# Fitting a nanobody to the strands of azurin

An exposed aspartate marks this site on azurin, a small bacterial copper protein. The starting nanobody gathers its CDR2 loop around that acid and lays CDR3 along a nearby strand. All structures and binding effects here are predictions from modeling, with nothing measured.

Azurin target: MKIKLWLASTALAFSFNAFAGTCSFDIAVMDALKFSKPSITISKSKCDKVTINLMHIGKLPKTTMGHNWVLTKSTDVEAAALAGQMAGVASNFVLMGDKRIIASTKIIGGGESTSITFDTKMLMTGGGYTYFCSFPGHHYIMKGMFIVNP

Starting nanobody: AVQLQASGGGFVQPGGSLRLSCAASGFTFSLSIMGWFRQAPGKEREFVSAISRSGAYSYYADSVKGRFTISRDNSKNTVYLQMNSLRAEDTATYYCARDNGSEYIQPSDPEDYAVWGQGTQVTVSS

Predicted structure:
Amino acid sequence: MKIKLWLASTALAFSFNAFAGTCSFDIAVMDALKFSKPSITISKSKCDKVTINLMHIGKLPKTTMGHNWVLTKSTDVEAAALAGQMAGVASNFVLMGDKRIIASTKIIGGGESTSITFDTKMLMTGGGYTYFCSFPGHHYIMKGMFIVNP
Amino acid sequence: AVQLQASGGGFVQPGGSLRLSCAASGFTFSLSIMGWFRQAPGKEREFVSAISRSGAYSYYADSVKGRFTISRDNSKNTVYLQMNSLRAEDTATYYCARDNGSEYIQPSDPEDYAVWGQGTQVTVSS
């Protein structure tokens, strides 16, 4: 009498996780104190990196209507903007080595484009983040919310 | 190999229309600013139009604003130039181009483009 041993084969389930990638945003600036969007929203599960493509669709030169895109915690905007103003145009109005700066672009004028790519690893889901222009006097009006979702 | 193939040129009467196409291969199309330039015999290559990476924003030379429309279809890796109200001075070879991938691009500057199509001839004559 042969005992039938049922060998339960445990199938190794391969979990294929979708790889997060680079999330890209075209953002316009213009001959006014204005970004083309009031907010940017990302998903950390989809976005390992973010690319901001900043485009100046105005005509005024960067010396008079220059704009950049600077990301900080919302509580750091004023301090980072002031430090950038003091650092001057040679530093694109961003203090070199300022640990409050998560990402920043160069200053651009009308007809110009610039970009930045940054990691999202240090961003907190539900954190308070603000992007702004650090050209002297612009951050007071020229800003938007950077929203980080799961 | 990166390639750009421009097509859709031809002969047209003043006031007519043409639609140019530029099919791209060998690179990530959606990561590039795409431009159209033109060159008449004996003249410098001049900027016509450029389009942002997503297609959301466009740049035009003053001489073509209101007559030409640039668009792109990133699912087809193709950029288009719809040319309306054509004039004799629009006669040129039209080239499409891809940006050089730098963090700073002036879309009107041909030096900021790294890949060029062979061009397609547009002739506007009565």
């Amino acid at each position: 009498m042969k005992i039938k041993l049922w060998l339960a084969s445990t199938a190794l389930a391969f979990s294929f996780n979708a790889f997060a990638g680079t999330c890209s945003f075209d953002i316009a600036v213009m001959d006014a104190l204005k970004f083309s969007k009031p907010s940017i929203t990302i998903s950390k599960s989809k976005c390992d990196k973010v690319t901001i493509n900043l485009m100046h669709i105005g005509k005024l030169p960067k010396t008079t209507m220059g704009h950049n895109w600077v990301l900080t915690k919302s509580t750091d905007v004023e301090a980072a903007a002031l430090a950038g103003q003091m650092a001057g145009v040679a530093s694109n109005f961003v203090l070199m080595g300022d640990k409050r700066i998560i990402a920043s672009t160069k200053i651009i004028g009308g007809g110009e484009s610039t970009s930045i790519t940054f990691d999202t690893k240090m961003l907190m889901t539900g954190g308070g983040y603000t992007y702004f222009c650090s050209f002297p006097g612009h951050h007071y009006i020229m800003k938007g919310m950077f929203i980080v979702n799961p | 190999a990166v390639q750009l193939q421009a097509s859709g040129g031809g002969f047209v009467q003043p006031g007519g229309s043409l639609r140019l196409s530029c099919a791209a291969s060998g690179f990530t199309f959606s990561l590039s600013i795409m431009g159209w330039f033109r060159q008449a015999p004996g003249k410098e290559r001049e900027f016509v139009s450029a389009i942002s990476r997503s297609g959301a924003y466009s740049y035009y030379a003053d001489s073509v604003k209101g007559r030409f429309t640039i668009s792109r279809d990133n699912s087809k890796n193709t950029v288009y130039l719809q040319m309306n109200s054509l004039r004799a001075e629009d006669t040129a070879t039209y080239y499409c181009a891809r940006d050089n991938g730098s963090e700073y691009i002036q879309p009107s500057d041909p030096e900021d483009y790294a890949v060029w199509g062979q061009g397609t001839q547009v002739t506007v004559s009565s």

Numbering runs sequentially along each chain and follows no antibody scheme. Every swap is in the binder, and each variant is built from and compared with the current lead, initially the starting nanobody.

## 1. Y57H

Binder Y57, in CDR2, rests against target D26, I27, A28 and S36 and hydrogen-bonds to S36. What does histidine do here?

Prediction: Computed binding goes down, and no reliable pose emerges. The smaller ring probably cannot cover this patch and still reach target S36.

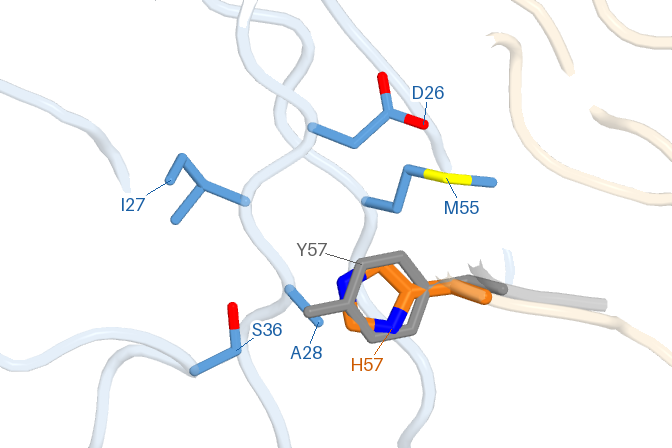
Y57H is shown with the old side chain gray, the new one orange, and target D26, I27, A28 and S36 blue. Dashes in these pictures mark polar contacts in a single prediction; only those that persist from model to model count as bonds in the text.

## 2. S52K and Q106S

Binder S52 hydrogen-bonds to target D26 and touches M55, while binder Q106 grazes target G111. What follows when they become lysine and serine?

Prediction: Computed binding drops sharply, leaving the pose uncertain. Lysine may be too long for serine's niche despite its complementary charge, but the two swaps cannot be judged separately.

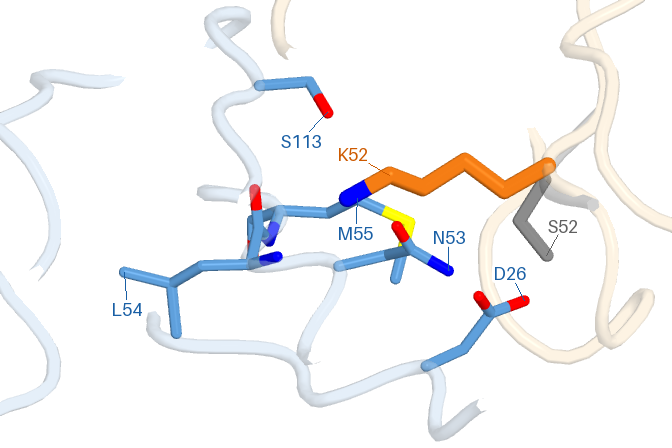
S52K is overlaid on the lead's pose near target D26, N53 and M55.

## 3. R53S

Binder R53 makes a backbone hydrogen bond with target D26, and both leans on and hydrogen-bonds to target N53. How does serine compare?

Prediction: Computed binding goes far down, with no dependable placement. Serine likely lacks the reach to engage target N53.

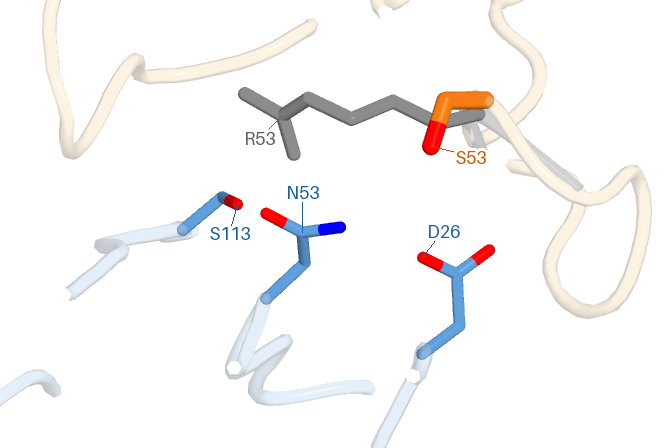
R53S is overlaid on the lead's pose beside target D26, N53 and S113.

## 4. Y104G

In CDR3, binder Y104 lies against target I108 and E112 and hydrogen-bonds to E112. What happens with glycine?

Prediction: There is a large fall in computed binding, and the docking becomes unclear. Glycine removes the ring and hydroxyl and may also loosen the loop.

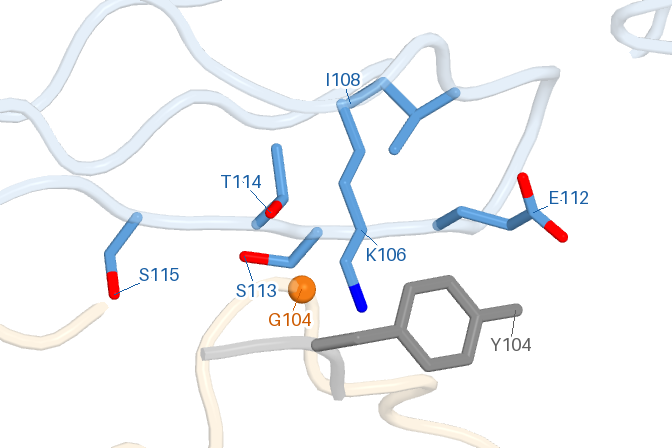
Y104G is placed in the lead's pose near target K106, I108 and E112.

## 5. E103K

Binder E103 makes backbone hydrogen bonds with target T114 and S115. What does reversing its charge do?

Prediction: Computed binding goes down steeply, without a trustworthy pose. Backbone contacts alone do not explain this, though repulsion from nearby target K106 is one possibility.

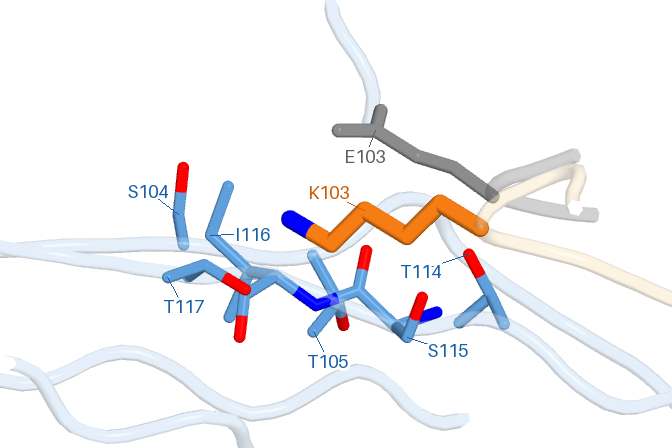
E103K is overlaid on the lead's pose by target T105, T114 and S115.

## 6. Y57R and Y104F

Binder Y57 covers target D26 to A28 and hydrogen-bonds to S36. Binder Y104 meets target I108 and hydrogen-bonds to E112. How do arginine and phenylalanine fare in their places?

Prediction: The pair sends computed binding far down and leaves the complex poorly defined. Losing the ring at 57, the hydroxyl at 104, or both could be responsible.

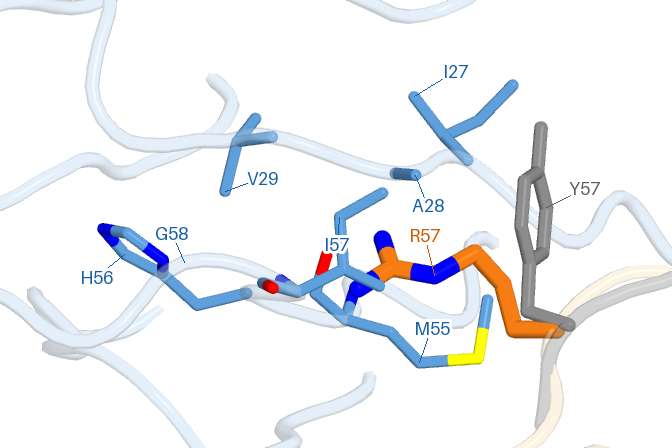
Y57R is placed in the lead's pose near target I27, A28 and M55.

## 7. Y59H

Binder Y59, in CDR2, sits against target M55 and G111. What is the effect of histidine?

Prediction: Computed binding falls a long way, and the model finds no clear arrangement. A smaller, more polar ring probably suits the methionine and flat glycine surface less well.

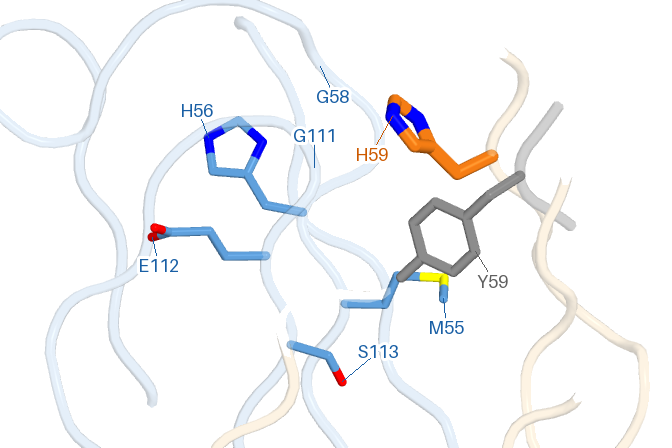
Y59H appears with target M55, H56 and G111.

## 8. Y57K

The patch under binder Y57 includes target I27, A28, S36 and the acidic D26. How does a positive lysine fare?

Prediction: Computed binding goes down sharply, with no secure pose. Taken with histidine's result, this suggests that the patch favors tyrosine's broad ring and hydroxyl over an opposite charge.

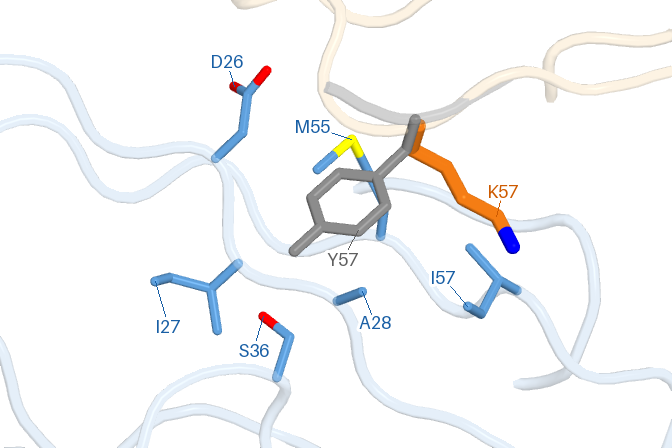
Y57K is overlaid on the lead's pose by target D26, I27, A28 and S36.

## 9. Q106R

Binder Q106, in CDR3, only brushes target G111. What changes with arginine?

Prediction: Computed binding goes up sharply, and this variant becomes the current lead. R106 lightly touches target G111 and E112, while binder I105 gains a backbone hydrogen bond with target S113. Attraction to the acidic E112 may help seat the loop, although no salt bridge is seen.

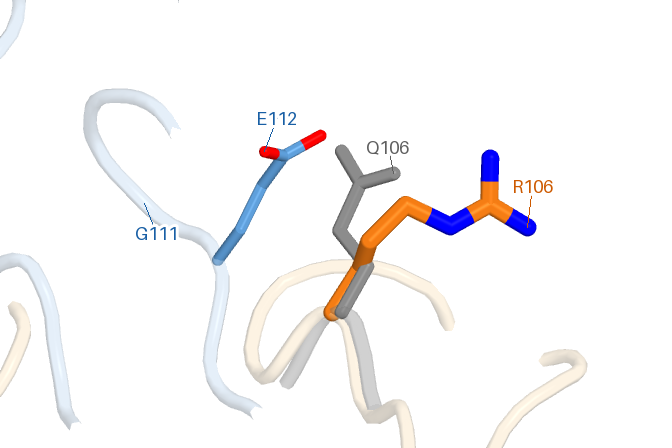
Q106R appears beside target G111 and E112.

## 10. G55P

Binder G55, in CDR2, makes glancing contact with target D26. What does proline do to this loop?

Prediction: Computed binding drops heavily, and the placement is unreliable. Proline restricts the backbone and removes its amide hydrogen, which may distort the turn around target D26.

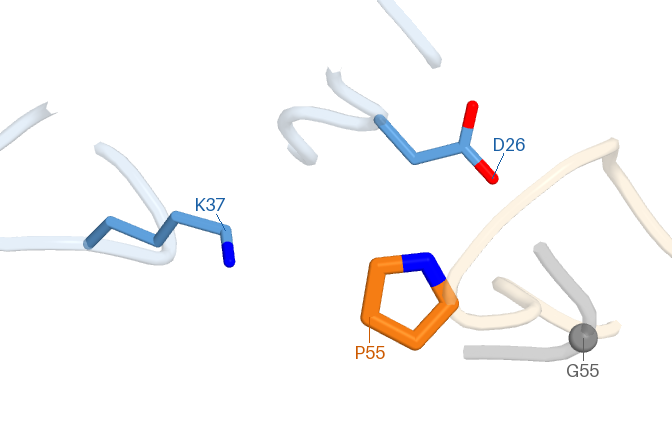
G55P is placed in the lead's pose near target D26 and K37.

## 11. S54D and Y57F

Binder S54 touches target D26 and holds it through backbone and side-chain hydrogen bonds. Binder Y57 lies alongside, hydrogen-bonded to target S36. What do aspartate and phenylalanine bring?

Prediction: Together they take computed binding far down, with no settled pose. The new acid may repel target D26, and phenylalanine lacks the hydroxyl for S36, but neither effect is isolated.

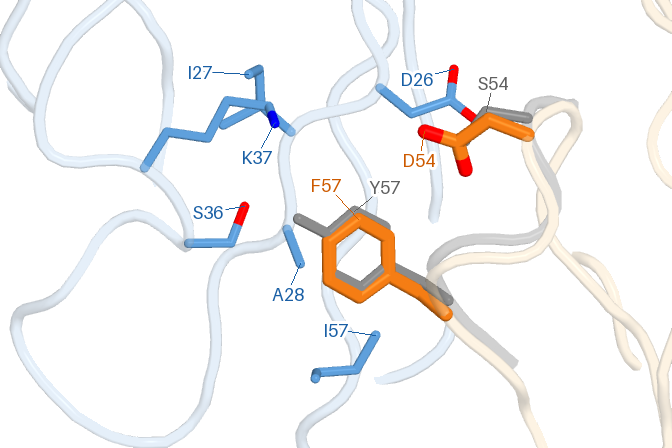
S54D and Y57F appear with target D26, I27, A28 and S36.

## 12. S54N

Binder S54 is hydrogen-bonded to target D26. What happens with asparagine, another neutral donor?

Prediction: Computed binding goes down by a wide margin, and the pose is in doubt. Serine's short reach and hydroxyl geometry seem to matter more than polarity alone.

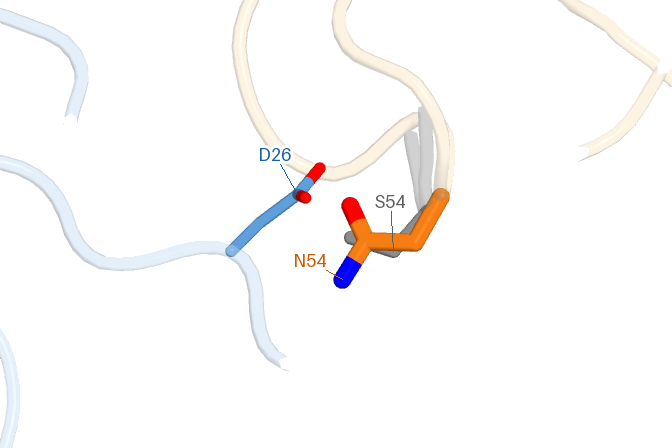
S54N appears next to target D26.

## 13. L31K and S32Y

Binder L31 and S32, in CDR1, have no lasting contact with azurin. What comes of lysine and tyrosine there?

Prediction: Computed binding goes up, so both swaps join R106 in the current lead. Neither new residue touches the target consistently, so contacts do not explain the gain, and either swap could account for it.

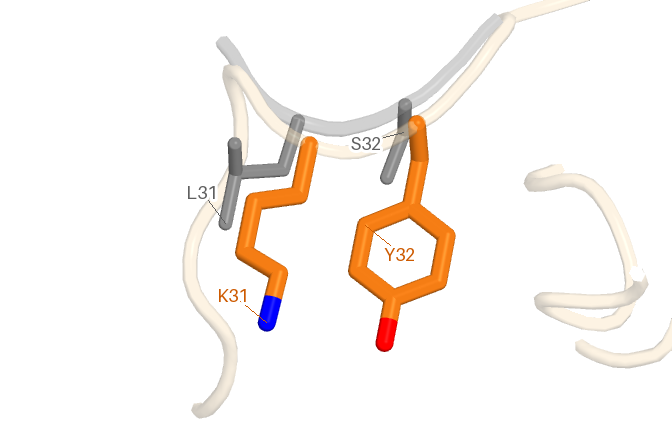
L31K and S32Y are shown with no target residue close enough to draw.

## 14. R106Y

Binder R106 skims target G111 and E112. How does tyrosine compare?

Prediction: Computed binding falls steeply, with no convincing pose. Neutral glutamine and tyrosine both trail arginine, suggesting a benefit from positive charge near target E112.

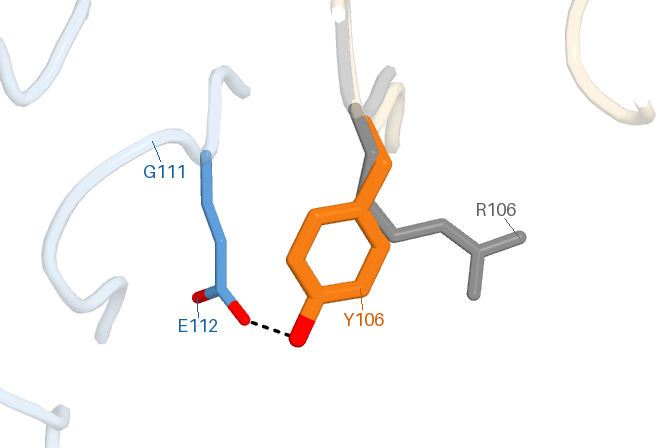
R106Y appears beside target G111 and E112.

## 15. P107L

Binder P107, in CDR3, scarcely reaches target G111 and S113. What happens with leucine?

Prediction: Computed binding goes far up, and L107 enters the current lead. It nestles against target M55, G111 and E112 and forms a backbone-to-backbone hydrogen bond with G111. Leucine likely helps by offering both a longer hydrophobic side chain and the amide hydrogen that proline lacks.

Other contacts shift too. Binder Y59 trades target M55 for K59, binder Y60 gains a backbone hydrogen bond with that lysine, and binder R53 regains its hydrogen bond to target N53. Binder I105 loses its added bond to target S113 but keeps the original backbone pairing.

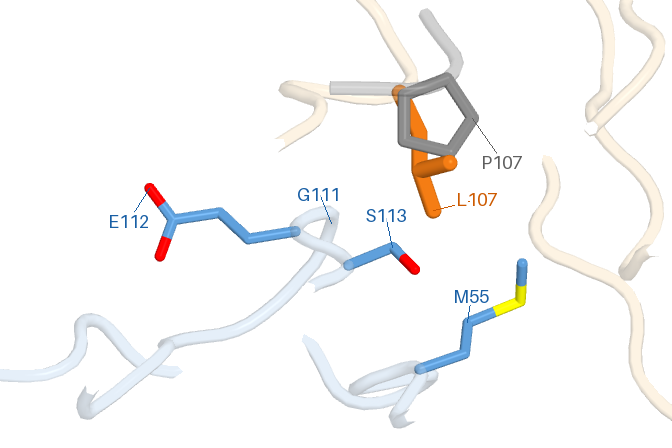
P107L appears with target M55, G111, E112 and S113.

## 16. E103S

Binder E103 still makes backbone hydrogen bonds with target T114 and S115. What does a small, neutral serine do?

Prediction: Computed binding holds about level, and the current lead keeps E103. Serine preserves both bonds, so the acid appears dispensable. The earlier loss with lysine probably reflects its positive charge or length.

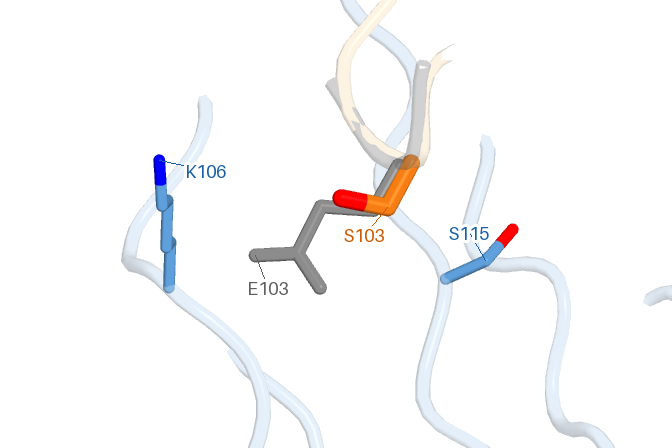
E103S appears near target K106 and S115.

## What azurin wants from a binder

The best design carries L31K, S32Y, Q106R and P107L. Its computed binding is far above the start's, and its interface is modeled with confidence.

Final nanobody: AVQLQASGGGFVQPGGSLRLSCAASGFTFSKYIMGWFRQAPGKEREFVSAISRSGAYSYYADSVKGRFTISRDNSKNTVYLQMNSLRAEDTATYYCARDNGSEYIRLSDPEDYAVWGQGTQVTVSS

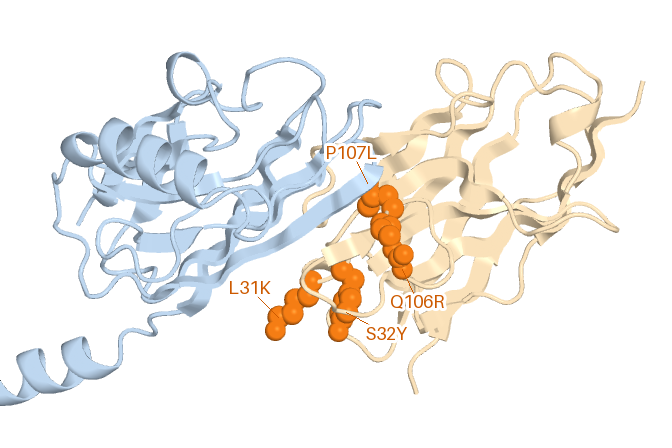
The final complex shows azurin in pale blue and the binder in pale orange, with side chains that differ from the start as orange spheres.

In the binder's CDR2, the predictions favor small hydroxyl side chains at 52 and 54 around target D26, arginine at 53 reaching target N53, and glycine at 55. Tyrosines at binder 57 and 59 cover the adjoining surface.

In CDR3, they favor backbone pairing of binder 103, 105 and 107 with target S115, S113 and G111. The preferred side chains are tyrosine at 104 over target I108 and E112, arginine at 106 near that same acid, and leucine at 107 against target M55. Binder 103 accepts glutamate or serine. The final model also places binder I33 against target M55 and binder D62 in a salt bridge with target K59, though no swap tests either.

The predictions argue against enlarging the residues around target D26, putting proline at binder 55 or 107, giving up the interface tyrosines or arginines, and placing lysine at binder 103.